Changing a nanobody against TsgA13

The starting design is a 123-residue nanobody (VHH) with no reliably modelled position on its target, the putative ABC transporter glucose-binding protein TsgA13 of Haloferax volcanii. Every structure and outcome here is a prediction, with no binding experiment behind it.

Target sequence: TGGDTGDTDDTEASETTASEGTTSGTTTGDVETTDGGGPSEGETVNAAWVYISEIGDLGWSWAHDQARQAVDEQYDWLETEYTEAVAPSDSERVFEQYAQGDVDVIFGTTFGYQDPMYAVAEDYPDTVFEHATGYRTRENMGRYMGRIYEPRYLAGQATGMVTENNTIGYVAAFPIPEVVRSINAMALGARSVNPEATFKVRWVNAWFDPPTAREAANALIDEGCDVIAQEQDSPAAVRAASDAGVWTSGYNAPMGQFGGENYLISPIWDWTEFYGPTLESLHEGSWEADAFWGGMETGVPMLDEWGPNVSQEVKDQVAATEEQILNDELDVWAGSAFEGESDEFLFQEMSSFVEGVEGEVPS

Starting design: EVQLVESGGGLVQPGGSLRLSCAASGFTFRSYYMYWVRQAPGKGLEWVSEISTGGSLTKYPDSVKGRFTISRDNAKNTLYLQMNSLRPEDTAVYYCARGSTYYKWGSGTFDYRGQGTLVTVSS

Residues are numbered sequentially along each chain, not by an antibody scheme. Each trial changes the working design, the best binder so far.

Trial 1. Problem: The binder's Tyr33, in the CDR1 loop, has no assignable contacts. Does Y33W weaken or strengthen the grip on the target? Solution: Neither; the predicted grip stays just as poor. A larger aromatic ring does not settle the binder into place, and the starting design is retained.

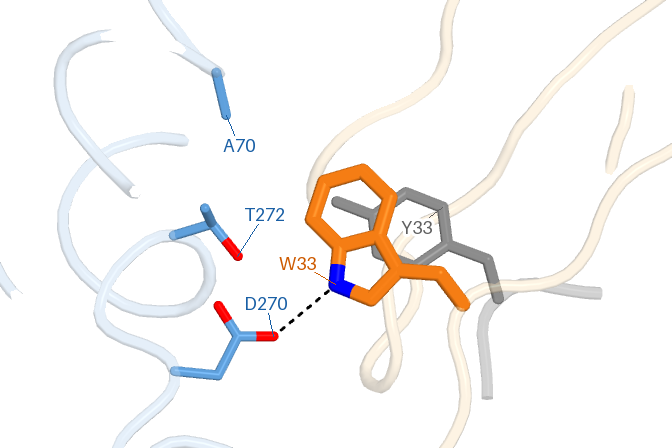
Y33W, with the old side chain in gray, the new one in orange, and target residues Ala70, Asp270 and Thr272 in blue. Here and below, any dashes link polar atoms that lie close in one sampled model; the text follows the consensus of the predictions, so the two can differ.

Trial 2. Problem: Like Tyr33, Tyr102 and Lys104 in CDR3 have no defined partners. Will the target be bound less tightly after Y33H+Y102R+K104Q? Solution: No, predicted binding is equally poor. There is still no dependable pose to interpret, and the changes are dropped.

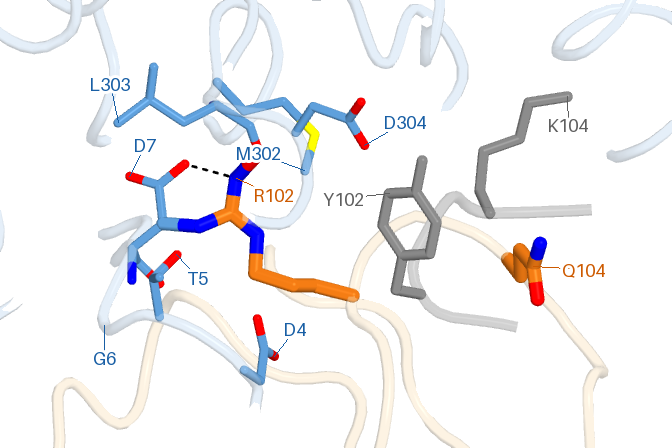
Y102R and K104Q, with target residues Asp4 to Asp7 and Met302 to Asp304.

Trial 3. Problem: Pro61 lies in the framework and Tyr112 in CDR3 of the still unplaced binder. Is complex formation favoured or disfavoured by P61A+Y112S? Solution: Favoured, in the prediction. The binder now adopts a pose, but neither Ala61 nor Ser112 keeps hold of the target, so their contacts do not explain the gain. This becomes the working design.

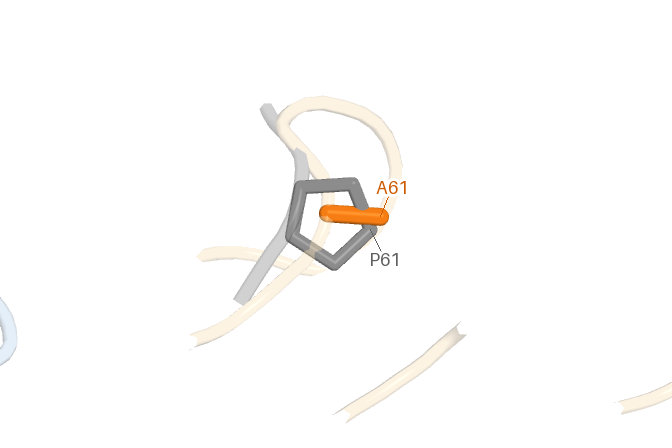
P61A, with the old binder laid onto the new pose and no target residue near enough to draw.

Trial 4. Problem: The binder's Tyr103, in CDR3, lies against target Trp62, Gln66, Pro254, Ile268, Trp269 and Asp270 and hydrogen-bonds to the Trp269 backbone. Binder Tyr33 grazes target Asp270 and Thr272, while Ala61 and Ser112 have no lasting contacts. Does Y33H+A61P+Y103L+S112Y improve, impair or maintain binding? Solution: It is predicted to improve it. Leu103 keeps only target Trp62 and Gln66, and His33 and the restored Pro61 and Tyr112 hold nothing steadily. Elsewhere, binder Thr53 and Trp105 gain hydrogen bonds to target Glu273 and Gln74 respectively, and Tyr102 reaches target Pro254. These may outweigh the losses, though no single change can be credited. All are carried forward.

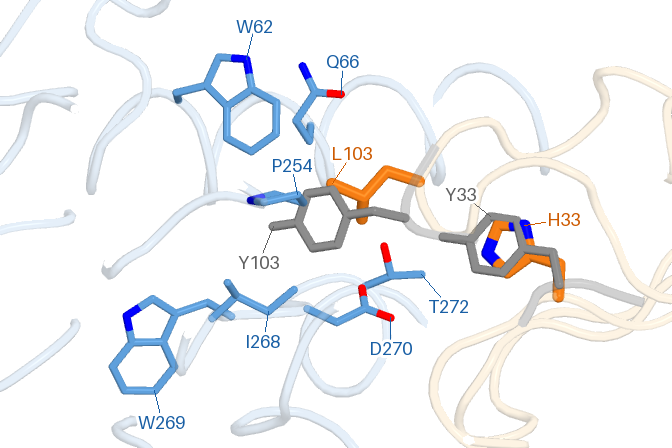
Y103L and Y33H, with target residues including Trp62, Gln66, Trp269 and Asp270.

Trial 5. Problem: Binder Tyr102 rests on target Pro254, Ile268, Asp270 and Met302, and Leu103 on target Trp62 and Gln66. Is Y102W+L103Y positive, negative or null for affinity? Solution: Null, as computed. Trp102 meets target Ile268 and Met302 to Glu305, hydrogen-bonding to Glu305, while Tyr103 meets target Trp62 and Pro254. Binder Arg30 and Gly55 gain hydrogen bonds, but Ser31, Tyr32 and Leu57 lose contacts, so the exchanges may cancel. The working design stands.

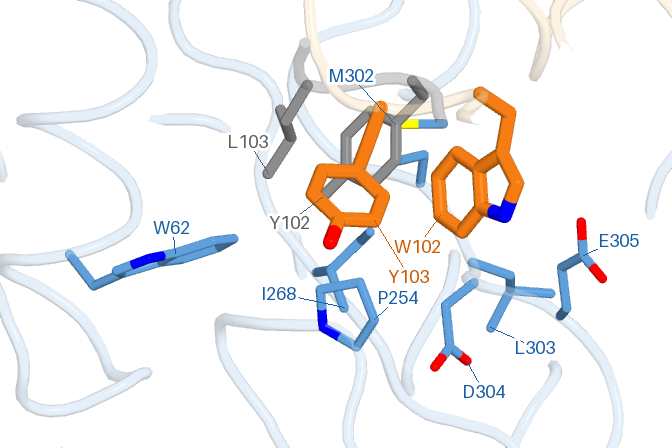
Y102W and L103Y, with target residues including Trp62, Pro254, Ile268 and Glu305.

Trial 6. Problem: Ser56 in CDR2 hydrogen-bonds to target Glu273 through both backbone and side chain and touches target Pro277; binder Leu103 touches target Trp62 and Gln66. What does S56R+L103D do to the strength of the complex? Solution: It greatly weakens the modelled complex. No reliable pose survives. Arginine may be too large for the serine's niche, and aspartate may be costly to bury against tryptophan, but the effects cannot be separated. Both are discarded.

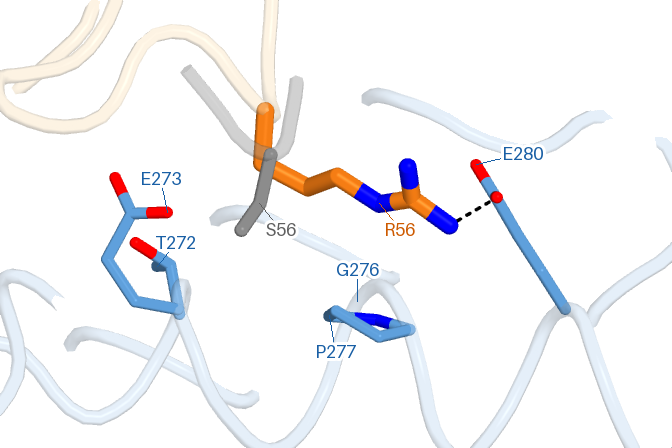
S56R, with target residues Thr272, Glu273, Gly276, Pro277 and Glu280.

Trial 7. Problem: Binder Leu103 still sits on target Trp62 and Gln66, and Thr109 in CDR3 has no regular partner. Does L103Y+T109D weaken or strengthen the grip? Solution: It slightly weakens the predicted grip. Tyr103 adds target Pro254, and Asp109 stays unengaged. Binder Lys59 gains contact with target Glu73 as Trp105 loses it, and binder Leu57 leaves target Ala70. The lost packing may account for the small decline, and neither change is kept.

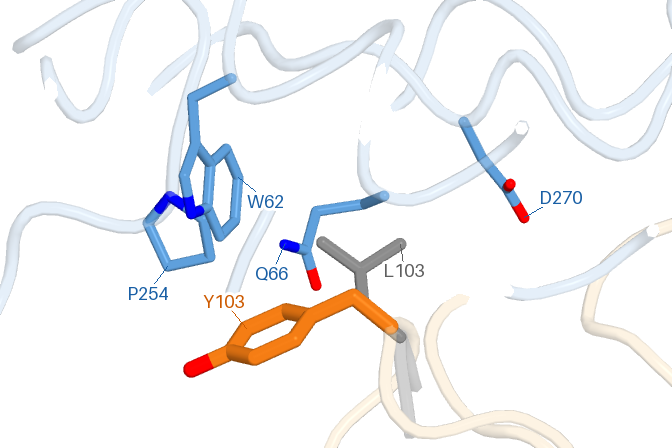
L103Y, with target residues Trp62, Gln66, Pro254 and Asp270.

Trial 8. Problem: Binder Tyr102 touches target Pro254, Ile268, Asp270 and Met302, whereas Lys104 has no steady partner. Will the target be bound less tightly after Y102W+K104Q? Solution: Yes, less tightly, the prediction says. Trp102 lies against target Trp62, Pro254 and Ile268, and Gln104 hydrogen-bonds to target Gln69. Binder Leu103 loses target Trp62, perhaps displaced by its larger neighbour. Despite added contacts at binder Arg30 and Gly55, the pair is set aside.

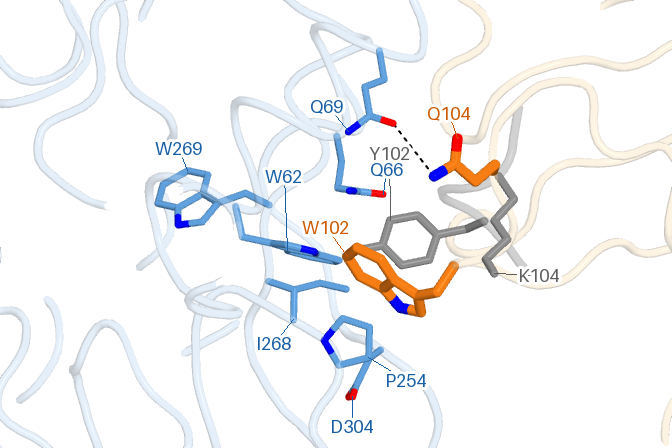
Y102W and K104Q, with target residues including Trp62, Gln69, Pro254 and Ile268.

Trial 9. Problem: Thr28 in CDR1 only brushes target Trp306, and binder Leu103 contacts target Trp62 and Gln66. Is T28I+L103Y positive, negative or null for affinity? Solution: Positive, as predicted. The pose shifts, with Ile28 against target Glu305 and Trp306, Tyr103 adding target Pro254, and binder Tyr102 reaching target Trp269. Isoleucine plausibly offers the tryptophan ring a better nonpolar surface than threonine does. L103Y brings no gain in trials 5 and 7, which points toward Ile28 without isolating it. Both changes enter the working design.

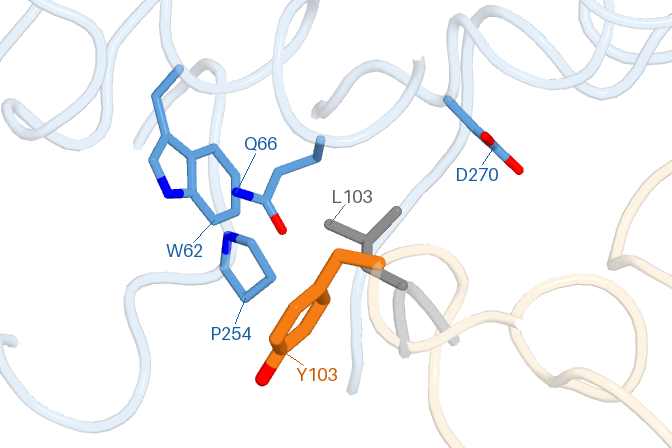
L103Y, shown with Trp62, Gln66, Pro254 and Asp270 of the target.

Trial 10. Problem: Binder Ile28 leans on target Glu305 and Trp306, while His33 and Lys104 make no consistent contact. Is complex formation favoured or disfavoured by I28T+H33R+K104P? Solution: Strongly disfavoured, in the model. The binder loses its defined position. Earlier designs hold a pose with Thr28, so suspicion falls more on the long, charged Arg33 or on proline constraining CDR3. None of the changes is kept.

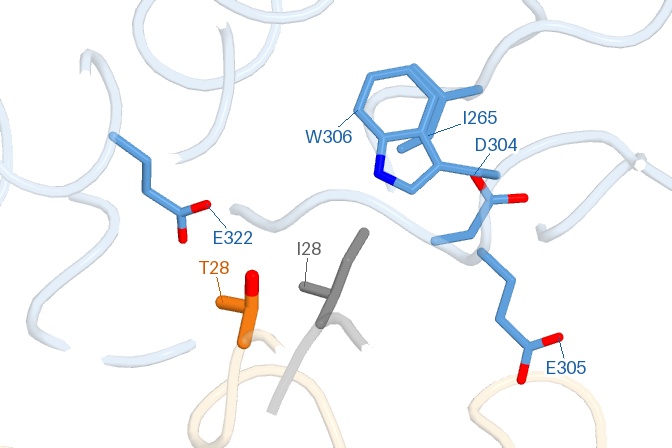
I28T, with target residues Ile265, Asp304, Glu305, Trp306 and Glu322.

Trial 11. Problem: Framework Lys65 has no stable contact; binder Tyr102 touches target Ile268, Trp269 and Asp270 and hydrogen-bonds to the Trp269 backbone. Does K65E+Y102W improve, impair or maintain binding? Solution: It is expected to maintain it. In a shifted pose, Trp102 loses that bond but adds target Trp62, Pro254 and Met302, while binder Tyr103 leaves target Gln66 and Pro254. Binder Glu65 and Thr58 gain hydrogen bonds near the target's N-terminus, although Glu65 approaches the like charge of target Asp4. Gains and costs seem to balance, and the working design stays.

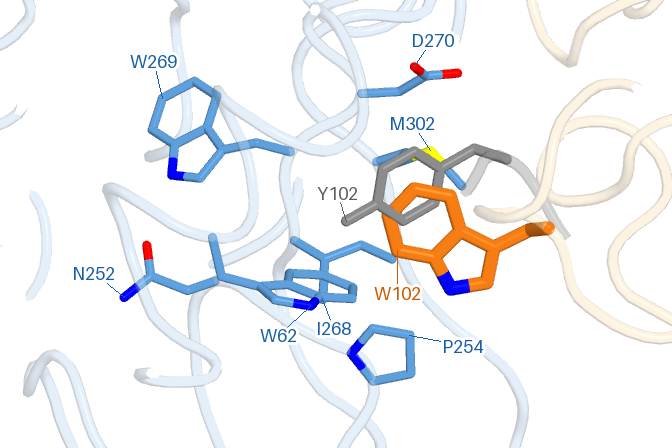
Y102W, with target residues including Trp62, Pro254, Ile268, Trp269 and Met302.

Trial 12. Problem: Binder Ile28 remains on target Glu305 and Trp306, with His33 and Lys104 unengaged. What does I28T+H33K+K104Q do to the strength of the complex? Solution: It sharply weakens the predicted complex. No trustworthy pose remains, and the changes are dropped. As in trial 10, Ile28 is lost and position 33 takes a long, positive side chain. That position may tolerate such residues poorly, though neither trial tests this alone.

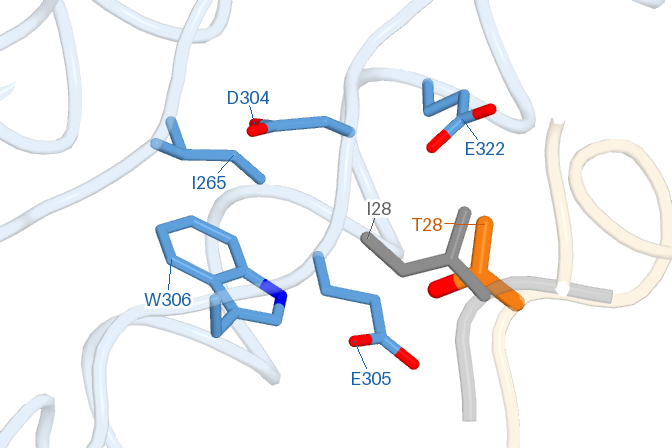
I28T, with target residues including Glu305 and Trp306.

Trial 13. Problem: Ser31 in CDR1 hydrogen-bonds to the backbone of target Leu303. Does S31L weaken or strengthen the grip? Solution: It weakens the computed grip severely. The binder can no longer be placed with confidence. Leucine lacks the bonding hydroxyl and probably crowds a close approach to the target's main chain. Ser31 stays.

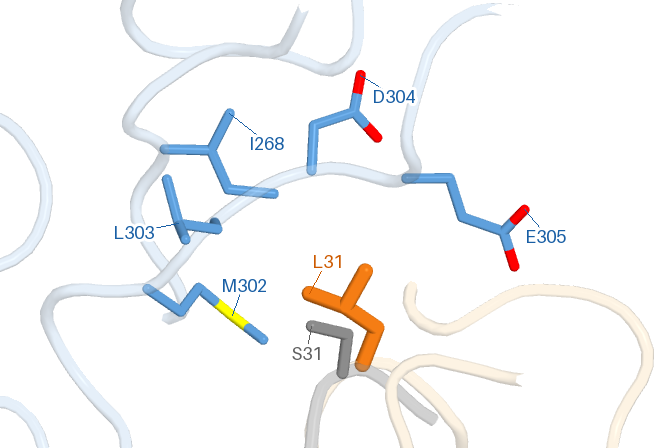
S31L, with target residues Ile268 and Met302 to Glu305.

Trial 14. Problem: Binder Tyr102 lies along target Ile268 to Asp270, bonded to the Trp269 backbone, and binder Lys65 and Lys104 lack steady partners. Will the target be bound less tightly after K65E+Y102W+K104N? Solution: No, more tightly, by prediction. The pose shifts, and Trp102 spreads over target Trp62, Gln66, Ile268, Asp270 and Met302. Only K104N separates this from trial 11, so it makes the difference in this combination. Neither Asn104 nor Glu65 holds the target, which suggests an indirect effect, perhaps on the shape of CDR3. All three changes join the working design.

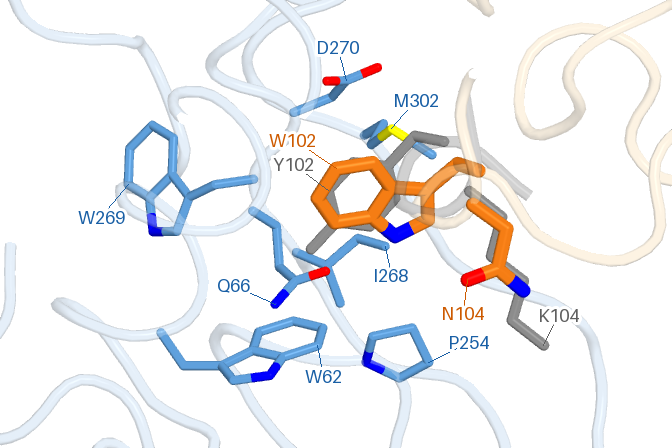
Y102W and K104N, with target residues including Trp62, Gln66, Ile268, Asp270 and Met302.

Trial 15. Problem: Ser100 in CDR3 makes no lasting contact. Is complex formation favoured or disfavoured by S100K? Solution: Neither; predicted formation is essentially unaffected. Lys100 finds no partner either. Binder Lys59, Tyr60 and Asp62 pick up target Glu12 or Thr11, while binder Thr53, Trp102 and Tyr103 shed contacts, apparently an even trade. The change is not kept.

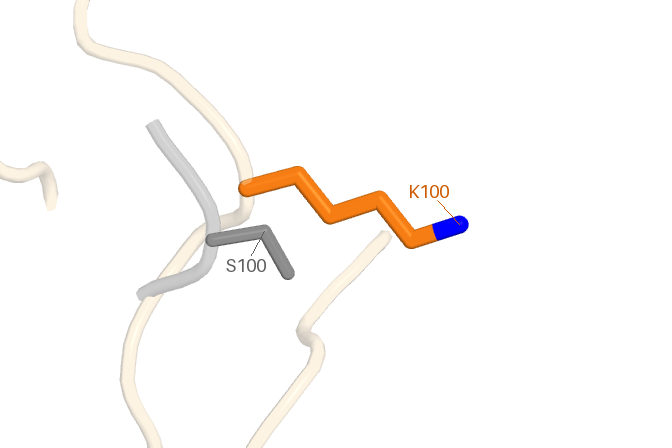
S100K, with no target residue close enough to draw.

Trial 16. Problem: Neither Pro61 nor Ser100 of the binder engages the target steadily. Does P61A+S100K improve, impair or maintain binding? Solution: It maintains modelled binding. Ala61 stays free, and Lys100 just skims target Thr5. Binder Lys59 forms a salt bridge with target Glu12, and binder Thr109 meets target Thr8. This polar N-terminal stretch may be too flexible to reward such contacts. The working design is unchanged.

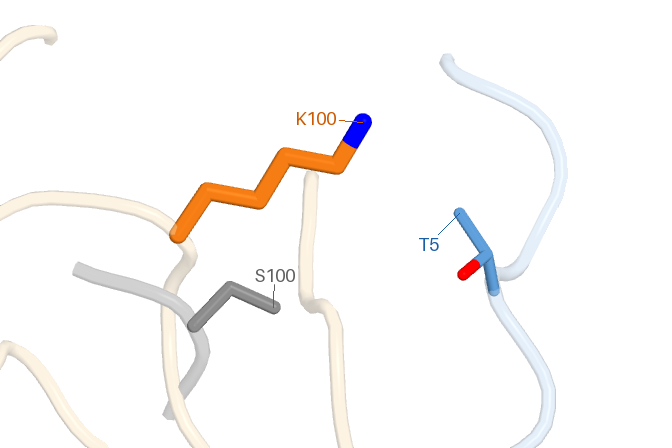
S100K, with target residue Thr5.

Trial 17. Problem: Binder Ser31 retains its hydrogen bond to the backbone of target Leu303. Is S31E positive, negative or null for affinity? Solution: Strongly negative, as computed. The binder has no settled pose, and the change is rejected. Nearby target Asp304 and Glu322 may repel glutamate, but neutral leucine also fails, so extra bulk and the missing hydroxyl are the likelier shared causes.

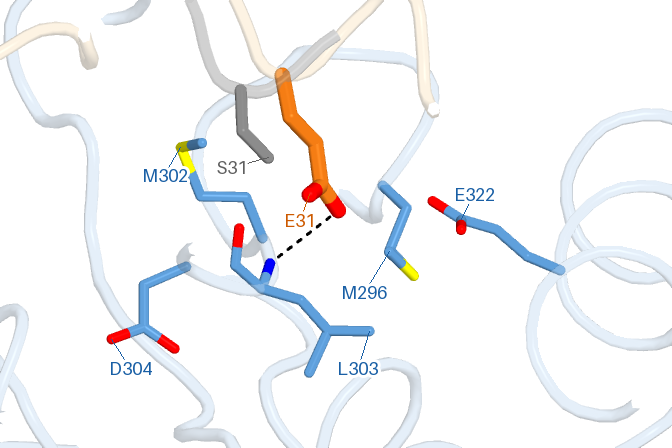
S31E, with target residues Met296, Met302, Leu303, Asp304 and Glu322.

Trial 18. Problem: Binder Asn104 has no regular target partner. What does N104Q do to the strength of the complex? Solution: Nothing notable is predicted. The longer Gln104 reaches target Thr8. Binder Tyr103 trades target Pro254 for Asp4, and target Met302 passes from binder Trp102 to Thr53. The contacts seem merely redistributed, and Asn104 is retained.

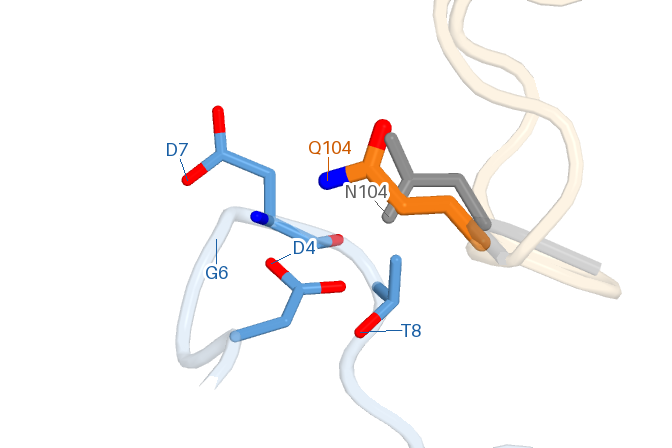
N104Q, with target residues Asp4, Gly6, Asp7 and Thr8.

The best design overall comes from trial 14 and differs from the start by T28I+Y33H+K65E+Y102W+K104N. Its predicted binding is far better than the starting design's, and its interface is modelled with moderate confidence.

Final design: EVQLVESGGGLVQPGGSLRLSCAASGFIFRSYHMYWVRQAPGKGLEWVSEISTGGSLTKYPDSVEGRFTISRDNAKNTLYLQMNSLRPEDTAVYYCARGSTWYNWGSGTFDYRGQGTLVTVSS

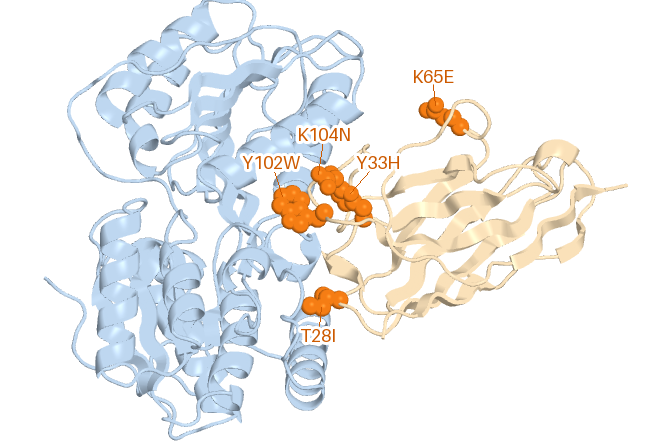
The whole final complex, with the target pale blue, the binder pale orange and the side chains that differ from the start as orange spheres.

The predictions favour a binder that meets this acidic site with small hydrogen-bonding residues flanked by nonpolar ones. In CDR1, that means a hydrophobic Ile28 against target Trp306 and, most clearly, a small Ser31 at the backbone of target Leu303. Binder Arg30 adds a salt bridge to target Glu322, and Tyr32 a hydrogen bond to target Glu305. In CDR2, the compact run from Ser52 to Ser56 surrounds target Glu273 with hydrogen bonds, Leu57 rests against target Ala70 and Tyr75, and Lys59 pairs with target Glu73.

In CDR3, the favoured design uses aromatic side chains: Trp102 and Tyr103 over target Trp62 and Gln66, and Trp105 along target Ala70, Glu73 and Gln74. Trp102 is part of a predicted gain only alongside Glu65 and Asn104, and in that setting glutamine serves about as well at 104.

The predictions argue against leucine or glutamate at binder position 31 and, less certainly because the changes come in groups, against arginine or lysine at 33, arginine at 56, aspartate at 103 and proline at 104. Extra contacts with the target's N-terminal stretch bring no predicted benefit.